The target is the bacillithiol system redox-active protein YtxJ from Bacillaceae.

Target sequence: MPLKQIYEESEFKLILEKESAFLLFKHSLTCPISRGAFDQFTAYLEEHNEINGYYLTVQDSRPLSNFIANHFAIKHESPQIFYIKSGEVKWHTSHGEITKETIEKFTL

Starting nanobody, numbered sequentially rather than by an antibody scheme: QLQLVESGGGLVQAGGSLRLSCTASGSTAAMGWFRQGPGKEREFVAVIVFSNDNTYYVDSVKGRFTISRDNAKNTLYLQMNSLKSEDTAVYYCAAALKDYSDDGYWGKGTRVTVSS

Predicted complex (target, then binder):
Amino acid sequence: MPLKQIYEESEFKLILEKESAFLLFKHSLTCPISRGAFDQFTAYLEEHNEINGYYLTVQDSRPLSNFIANHFAIKHESPQIFYIKSGEVKWHTSHGEITKETIEKFTL
Amino acid sequence: QLQLVESGGGLVQAGGSLRLSCTASGSTAAMGWFRQGPGKEREFVAVIVFSNDNTYYVDSVKGRFTISRDNAKNTLYLQMNSLKSEDTAVYYCAAALKDYSDDGYWGKGTRVTVSS
Repeated sequence: MPLKQIYEESEFKLILEKESAFLLFKHSLTCPISRGAFDQFTAYLEEHNEINGYYLTVQDSRPLSNFIANHFAIKHESPQIFYIKSGEVKWHTSHGEITKETIEKFTL
Repeated sequence: QLQLVESGGGLVQAGGSLRLSCTASGSTAAMGWFRQGPGKEREFVAVIVFSNDNTYYVDSVKGRFTISRDNAKNTLYLQMNSLKSEDTAVYYCAAALKDYSDDGYWGKGTRVTVSS
């Protein structure tokens, strides 16, 4: 399963430079909806070795979470998922819309 | 501080129906149902997104369960039809807050037992 937790802005900037496409998940450890969405995200990645997944937790990495919202000009939410290609957000969604089905649909 | 009050659990025969309710004390961005069966991890069942009323379900309940809401009462419902013994679980209401909060809330759960 190609999933890695990231913590710092420098890690995210390196991913932006090196990866043509990837998924990024903002997770909250204290939110039930985020736990459910995270399980959907990991289920997707278990079936899709062709794309790398990254996540942060807002508890461990608030500054990185804020950087991402400012960098893309997309309001922070958790749970929140981003599909990023060539440094641009091609799709993002949040909360209950994060399912294996929707990730499959919008990463085609 | 958000409170979630669940009701509607009980004992029901296989093939029967049950309706769960959950009342929230304030505004939420999304609400959903989770369940924990005997000896199992808590699993996602269904969610409704309040901005567009889109609904999503785990595959094992599609076609049998319907999530809905009454916005005027801040109440979430789960209509459970064609119940099976594997639906036996404690059902938890869950919510995500509307206002940039990274926190969410669980209800205390309501027990559903499906007997033959």

Every structure and outcome here comes from computational prediction, and none has been measured in an assay.

## Variant 1: Y100N

Carrying Y100N, the modelled complex appears more stable than the starting one. The binder's Y100 hydrogen-bonds to target N66, while the smaller asparagine only grazes target K75 and H76. Elsewhere, binder R42 gains packing and a backbone hydrogen bond with target R35, despite their like charges, and binder V47 and Y56 lose packing around target G96. These mixed changes offer no clear explanation. The variant becomes the incumbent, the design on which further substitutions are made.

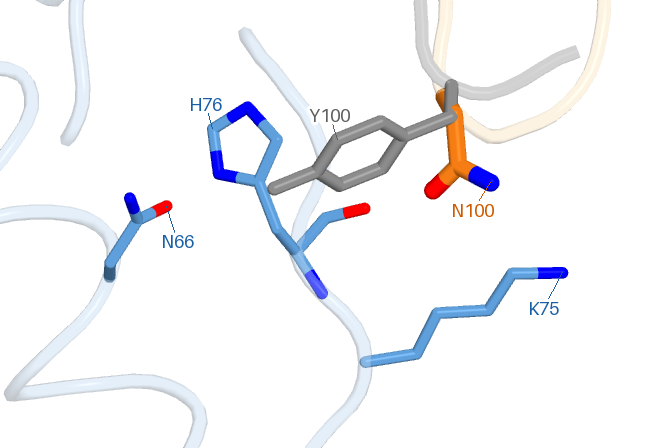
Y100N near target N66, K75 and H76, with the old side chain in gray, the new one in orange and target residues in blue. In every panel, a dashed line is a polar contact in that particular model; only those that persist from model to model count as bonds in the text.

## Variant 2: N100I+D102E+Y105R

N100I+D102E+Y105R seems to diminish predicted affinity. Binder D102 forms a salt bridge with target R62 and hydrogen bonds to target H76 and S78. Glutamate, one carbon longer, keeps the first two interactions but merely rests against S78. Binder I100 finds no steady partner, and position 105 only brushes target P32 with either side chain. A poorer fit at 102 is a plausible cause, though it is not tested alone. The incumbent stays.

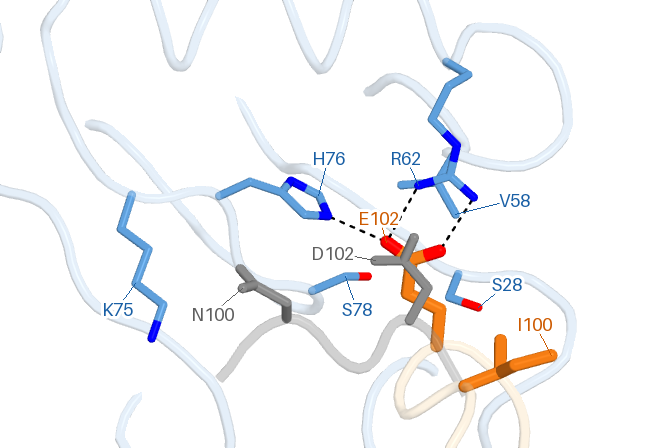
D102E and N100I, with target S28, V58, R62, K75, H76 and S78.

## Variant 3: G32I+A96Y+D99R

Should the binder carry G32I+A96Y+D99R, its affinity is expected to fall. In the incumbent, binder A96 packs against target I33, binder G32 just reaches the same residue, and binder D99 has no consistent contact. The variant cannot be placed on the target with confidence, so its new contacts are unknown. Two bulky additions near I33 may crowd it, but the blame cannot be assigned to any one substitution.

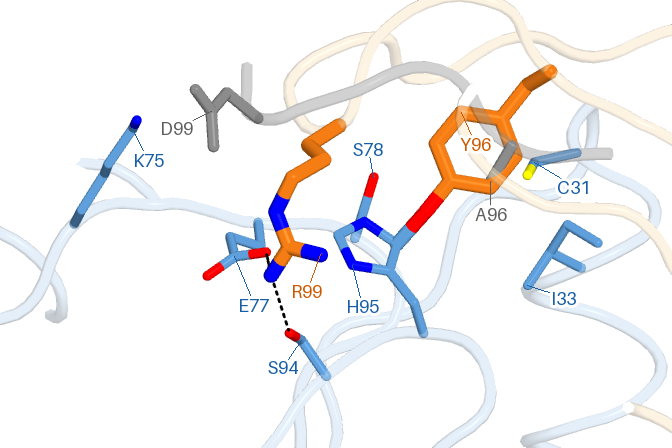
A96Y and D99R, with target residues including I33, K75, E77 and H95.

## Variant 4: A30M+S51Y+D102E

The A30M+S51Y+D102E variant is predicted to be a worse binder than the incumbent. Binder M30 lies against target I33 and H95, where alanine hardly reached the target, while Y51 loses serine's faint contact with target E97. Binder E102 again keeps the salt bridge to target R62 and gives up the hydrogen bond to target S78. That repeated loss casts suspicion on glutamate without isolating it, and the added packing at 30 does not rescue the combination.

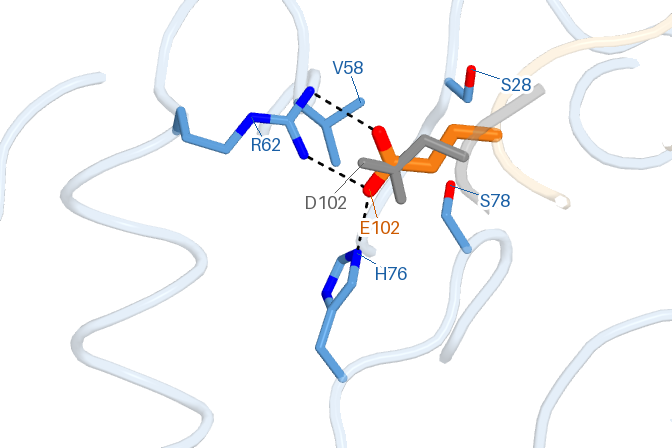
D102E among target S28, V58, R62, H76 and S78.

## Variant 5: G32Y

With G32Y, the computed complex appears far less stable than the incumbent's. Binder G32 sits at the edge of contact with target I33, and tyrosine leaves no reliable binding pose. The likely reading is that there is too little room here for an aromatic ring. Crowding would also fit the earlier variant that included G32I.

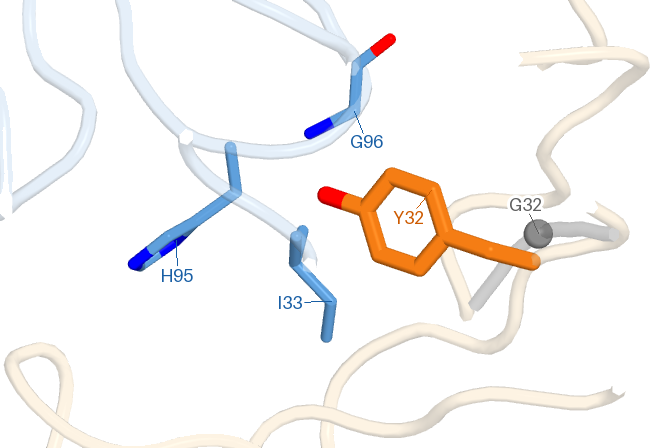
G32Y beside target I33, H95 and G96.

## Variant 6: G104A

G104A seems to cut predicted affinity sharply. The backbone of binder G104 hydrogen-bonds to the backbone of target T30, and adding just a methyl group leaves the binder's placement uncertain. Glycine lets chains approach closely and adopts backbone angles that other residues find costly. Either property could be needed for this bond.

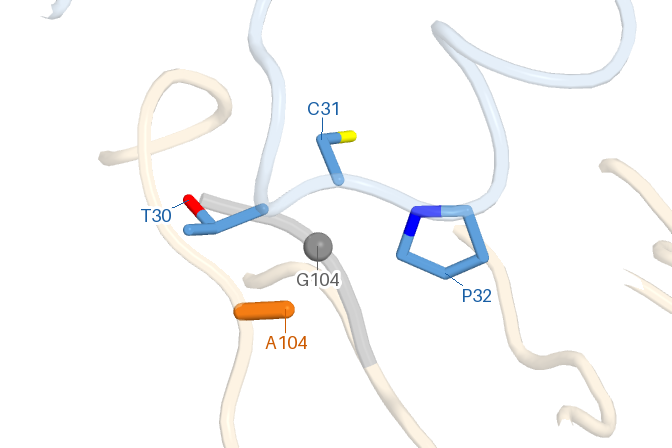
G104A next to target T30, C31 and P32.

## Variant 7: Y56R

If the binder carries Y56R, its affinity is expected to fall steeply. Binder Y56 rests on target T99 in the incumbent, whereas the arginine variant has no dependable pose. Replacing a flat ring with a flexible, positively charged chain may remove useful packing, although that modest contact hardly explains so large a drop.

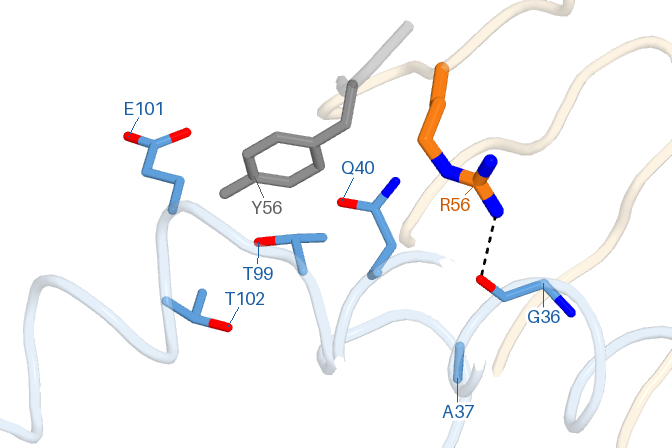
Y56R, with target G36, A37, Q40, T99, E101 and T102.

## Variant 8: S51Y

The S51Y variant is modelled as a worse binder than the incumbent. Binder S51 only skims target E97, while tyrosine both hydrogen-bonds to it and packs against it. Elsewhere, binder R42 loses its packing on target R35. The contacts do not clearly account for the result, which shows that a residue can gain interactions while the design as a whole loses ground.

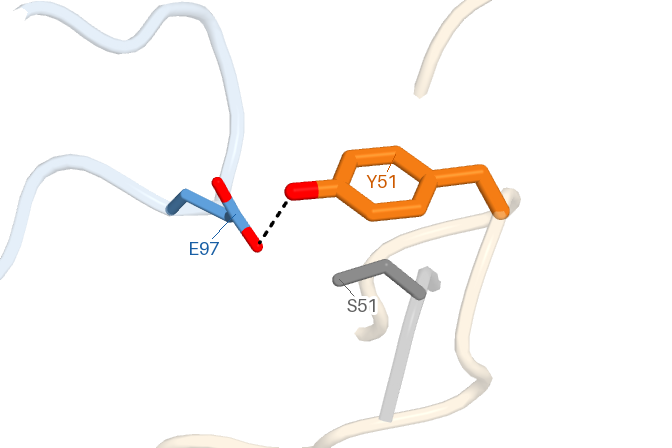
S51Y beside target E97.

## Variant 9: G104S

Carrying G104S, the predicted complex appears less stable than the incumbent's. As with alanine, no trustworthy pose remains in which to look for the backbone bond to target T30. The penalty is milder this time, but two small side chains, one polar and one not, have now fared worse than glycine. This suggests that binder position 104 works best with no side chain.

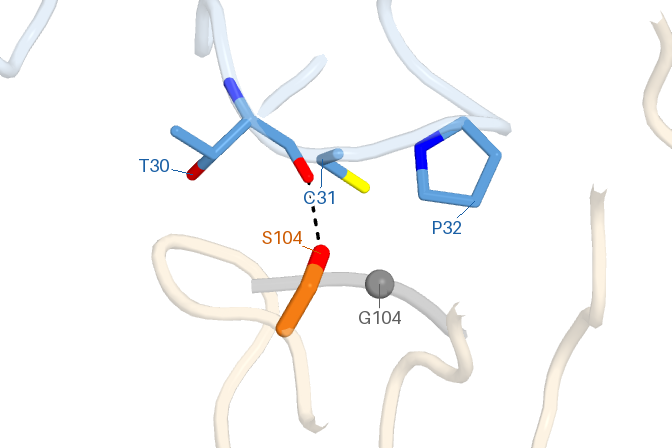
G104S next to target T30, C31 and P32.

## Variant 10: A30D

A30D seems to enhance predicted affinity greatly. Binder A30 makes only glancing contact with target I33 and G96, whereas aspartate hydrogen-bonds to the backbone of G96. Nearby, binder V47 regains its packing on that glycine, and binder N54 and Y56 gain hydrogen bonds to target E97, though binder R42 stops packing on target R35.

A short carboxylate is a good acceptor for a backbone NH, and this one may anchor the target loop where other binder residues can engage it. The variant becomes the incumbent, carrying A30D+Y100N.

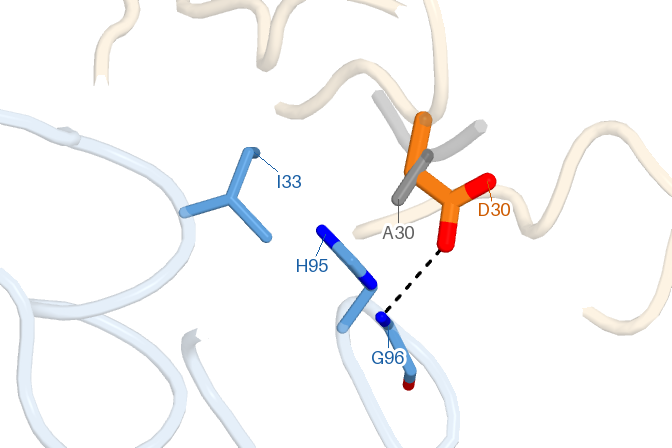
A30D, with target I33, H95 and G96.

## Variant 11: A96L+L97G+N100Y

Should the binder carry A96L+L97G+N100Y, its affinity is predicted to rise. Binder L96 keeps alanine's contact with target I33 and extends to target H95. Binder position 100 trades the hydrogen bond that asparagine now makes to target K75 for tyrosine packing on that same histidine. Binder position 97 has no steady contact either way, and binder F34 gains packing on target R35.

Better coverage of H95 may explain the gain, but no substitution can take sole credit. Tyrosine also returns to 100 with a different partner than it had at the start, so its value may depend on its neighbours. All three substitutions pass into the new incumbent.

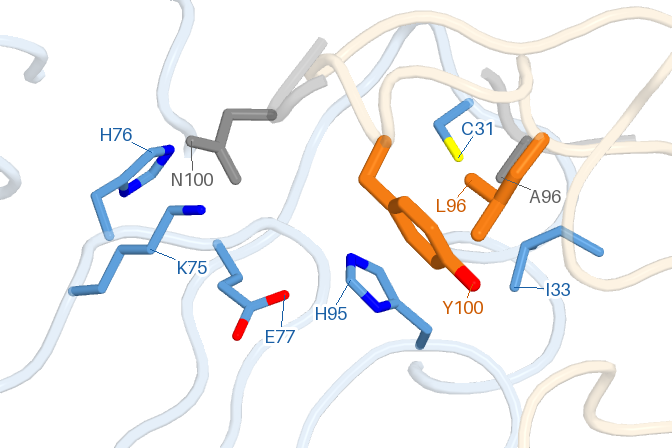
A96L and N100Y, with target residues including I33, K75 and H95.

## Variant 12: N52Y+Y56K+Y100Q

The N52Y+Y56K+Y100Q variant is predicted to be a far worse binder than the incumbent. Binder position 52 loses its hydrogen bond to target E97. Binder Y56, which hydrogen-bonds to E97 and spreads across target T99, E101 and T102, gives way to a lysine that forms a salt bridge with E97 but packs only on T99. Binder Q100 still contacts target H95, and binder K62 gains a salt bridge to target E101. The new charge pairs apparently cannot replace the lost hydrogen bonds and aromatic surface.

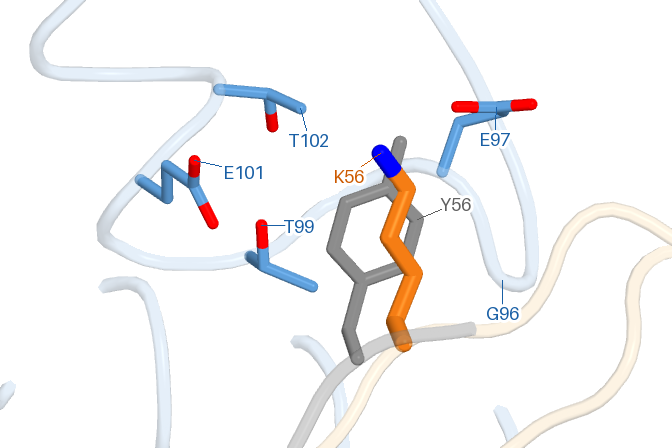
Y56K, with target G96, E97, T99, E101 and T102.

## Variant 13: D30K+D102L+G104Y

With D30K+D102L+G104Y, the modelled complex appears far less stable than the incumbent's, and its arrangement is uncertain. Lysine reverses the charge facing target G96, leucine cannot make aspartate's polar bonds to target R62, H76 and S78, and tyrosine adds bulk beside target T30. Any of these could be damaging, and their effects cannot be separated here.

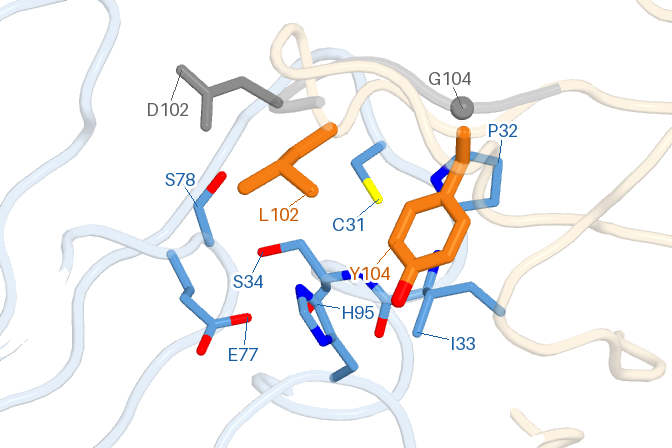
D102L and G104Y, with the variant laid onto the earlier design's pose near target residues including P32, I33, S78 and H95.

## Variant 14: N54D+A94D+G104A

N54D+A94D+G104A seems to diminish predicted affinity severely, leaving no credible pose. Binder N54 hydrogen-bonds to target E97, which would tend to repel an aspartate. Binder A94 sits against target P32, a nonpolar partner poorly suited to a charge. However, G104A, at the backbone bond to target T30, was very costly alone, so this variant says little about the other two.

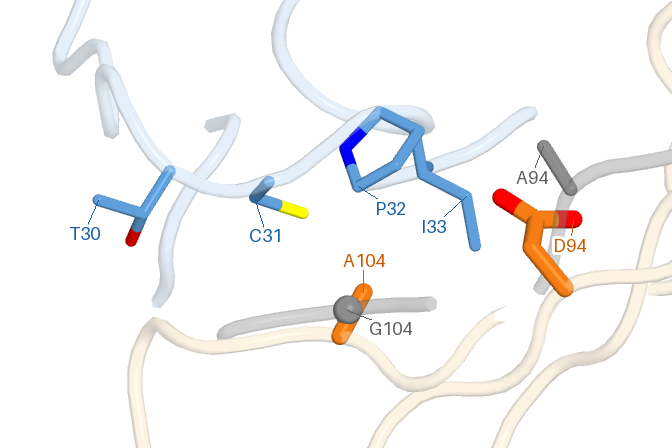
G104A and A94D, with target T30, C31, P32 and I33.

## Variant 15: D30R

If the binder carries D30R, its affinity is expected to drop steeply. Arginine's side chain cannot accept the hydrogen bond that binder D30 takes from the backbone of target G96, and the variant has no well-defined position on the target. Alanine also lacked that bond yet kept a pose, so arginine's length or positive charge probably does additional harm.

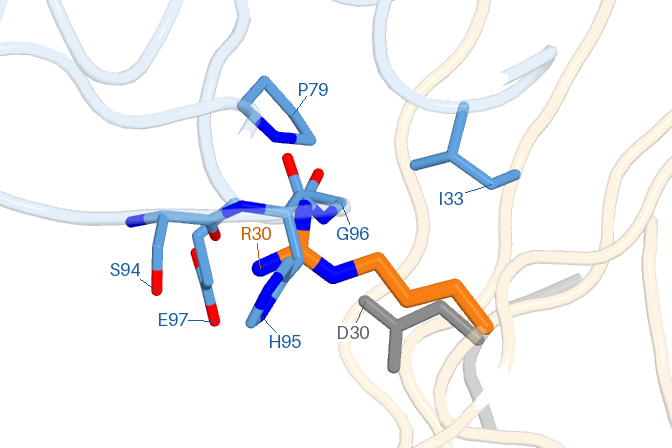
D30R, with the variant laid onto the earlier design's pose near target I33, P79, S94, H95, G96 and E97.

## Variant 16: D30A+N52D+L96A

The D30A+N52D+L96A variant is computed to be a far worse binder than the incumbent. Binder A30 loses the bond to target G96, and binder A96 keeps target I33 but no longer reaches target H95. Binder D52 replaces a hydrogen bond to target E97 with a nearby like charge, and binder N54 loses its bond to E97 too. Gains elsewhere, including a salt bridge from binder K62 to target E101, do not compensate. Undoing A30D probably contributes, given its effect alone.

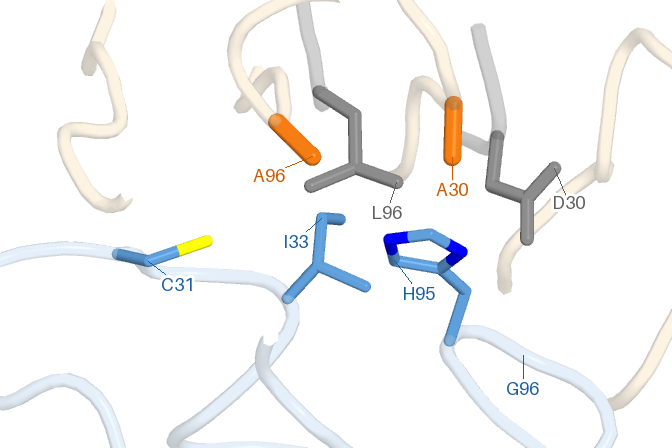
L96A and D30A, with target C31, I33, H95 and G96.

## Variant 17: D102H

Carrying D102H, the predicted complex appears less stable than the incumbent's. Binder D102 engages target S28, V58, R62, H76 and S78, while histidine holds no lasting contact with the target. The backbone bond between binder G104 and target T30 disappears as well. This suggests that the small, negative aspartate both satisfies a polar site and positions the adjoining binder loop.

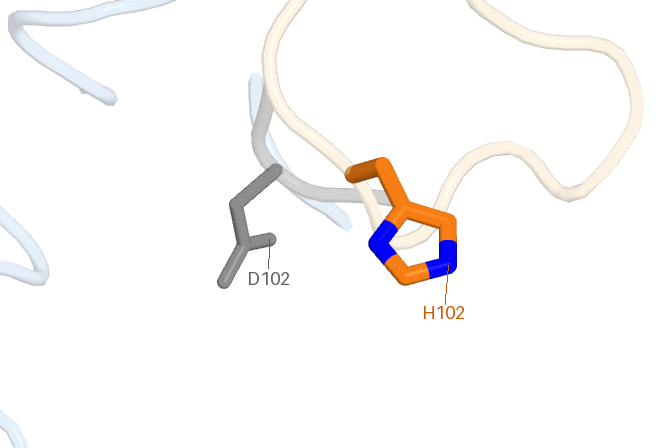
D102H, with the old binder laid onto the new pose and no target residue close enough to be drawn.

## The final design

The best design is variant 11, predicted to bind far better than the starting nanobody and modelled with a confident interface. It differs from the start by A30D+A96L+L97G, since position 100 has returned to tyrosine.

Final sequence: QLQLVESGGGLVQAGGSLRLSCTASGSTADMGWFRQGPGKEREFVAVIVFSNDNTYYVDSVKGRFTISRDNAKNTLYLQMNSLKSEDTAVYYCAALGKDYSDDGYWGKGTRVTVSS

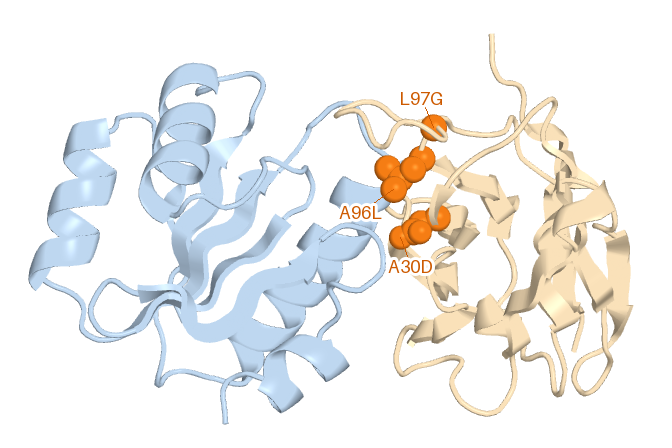
The whole final complex, with the target in pale blue, the binder in pale orange and the side chains that differ from the start as orange spheres.

## What YtxJ wants from a binder

The predictions favor two aspartate anchors: binder D30 against the backbone of target G96, and binder D102 among target R62, H76 and S78. They also favor glycine at binder 104, pairing its backbone with target T30.

Around target E97, the preferred binder residues are the neutral hydrogen-bond donors N52, N54 and Y56, with the tyrosine also covering target T99, E101 and T102. Nonpolar and aromatic side chains supply further packing: binder F34, A94 and W106 on target P32, binder L96 on target I33 and H95, and binder Y100 on H95. Apart from Y56, these choices rest on modelled contacts or combined substitutions.

The predictions argue against even a small side chain at binder 104, bulk at 32, tyrosine at 51, and positive residues at 30 or 56. Replacing D102 is also disfavored. Acids at binder 52 or 54 are tested only in combination, but facing target E97 they are probably best avoided too.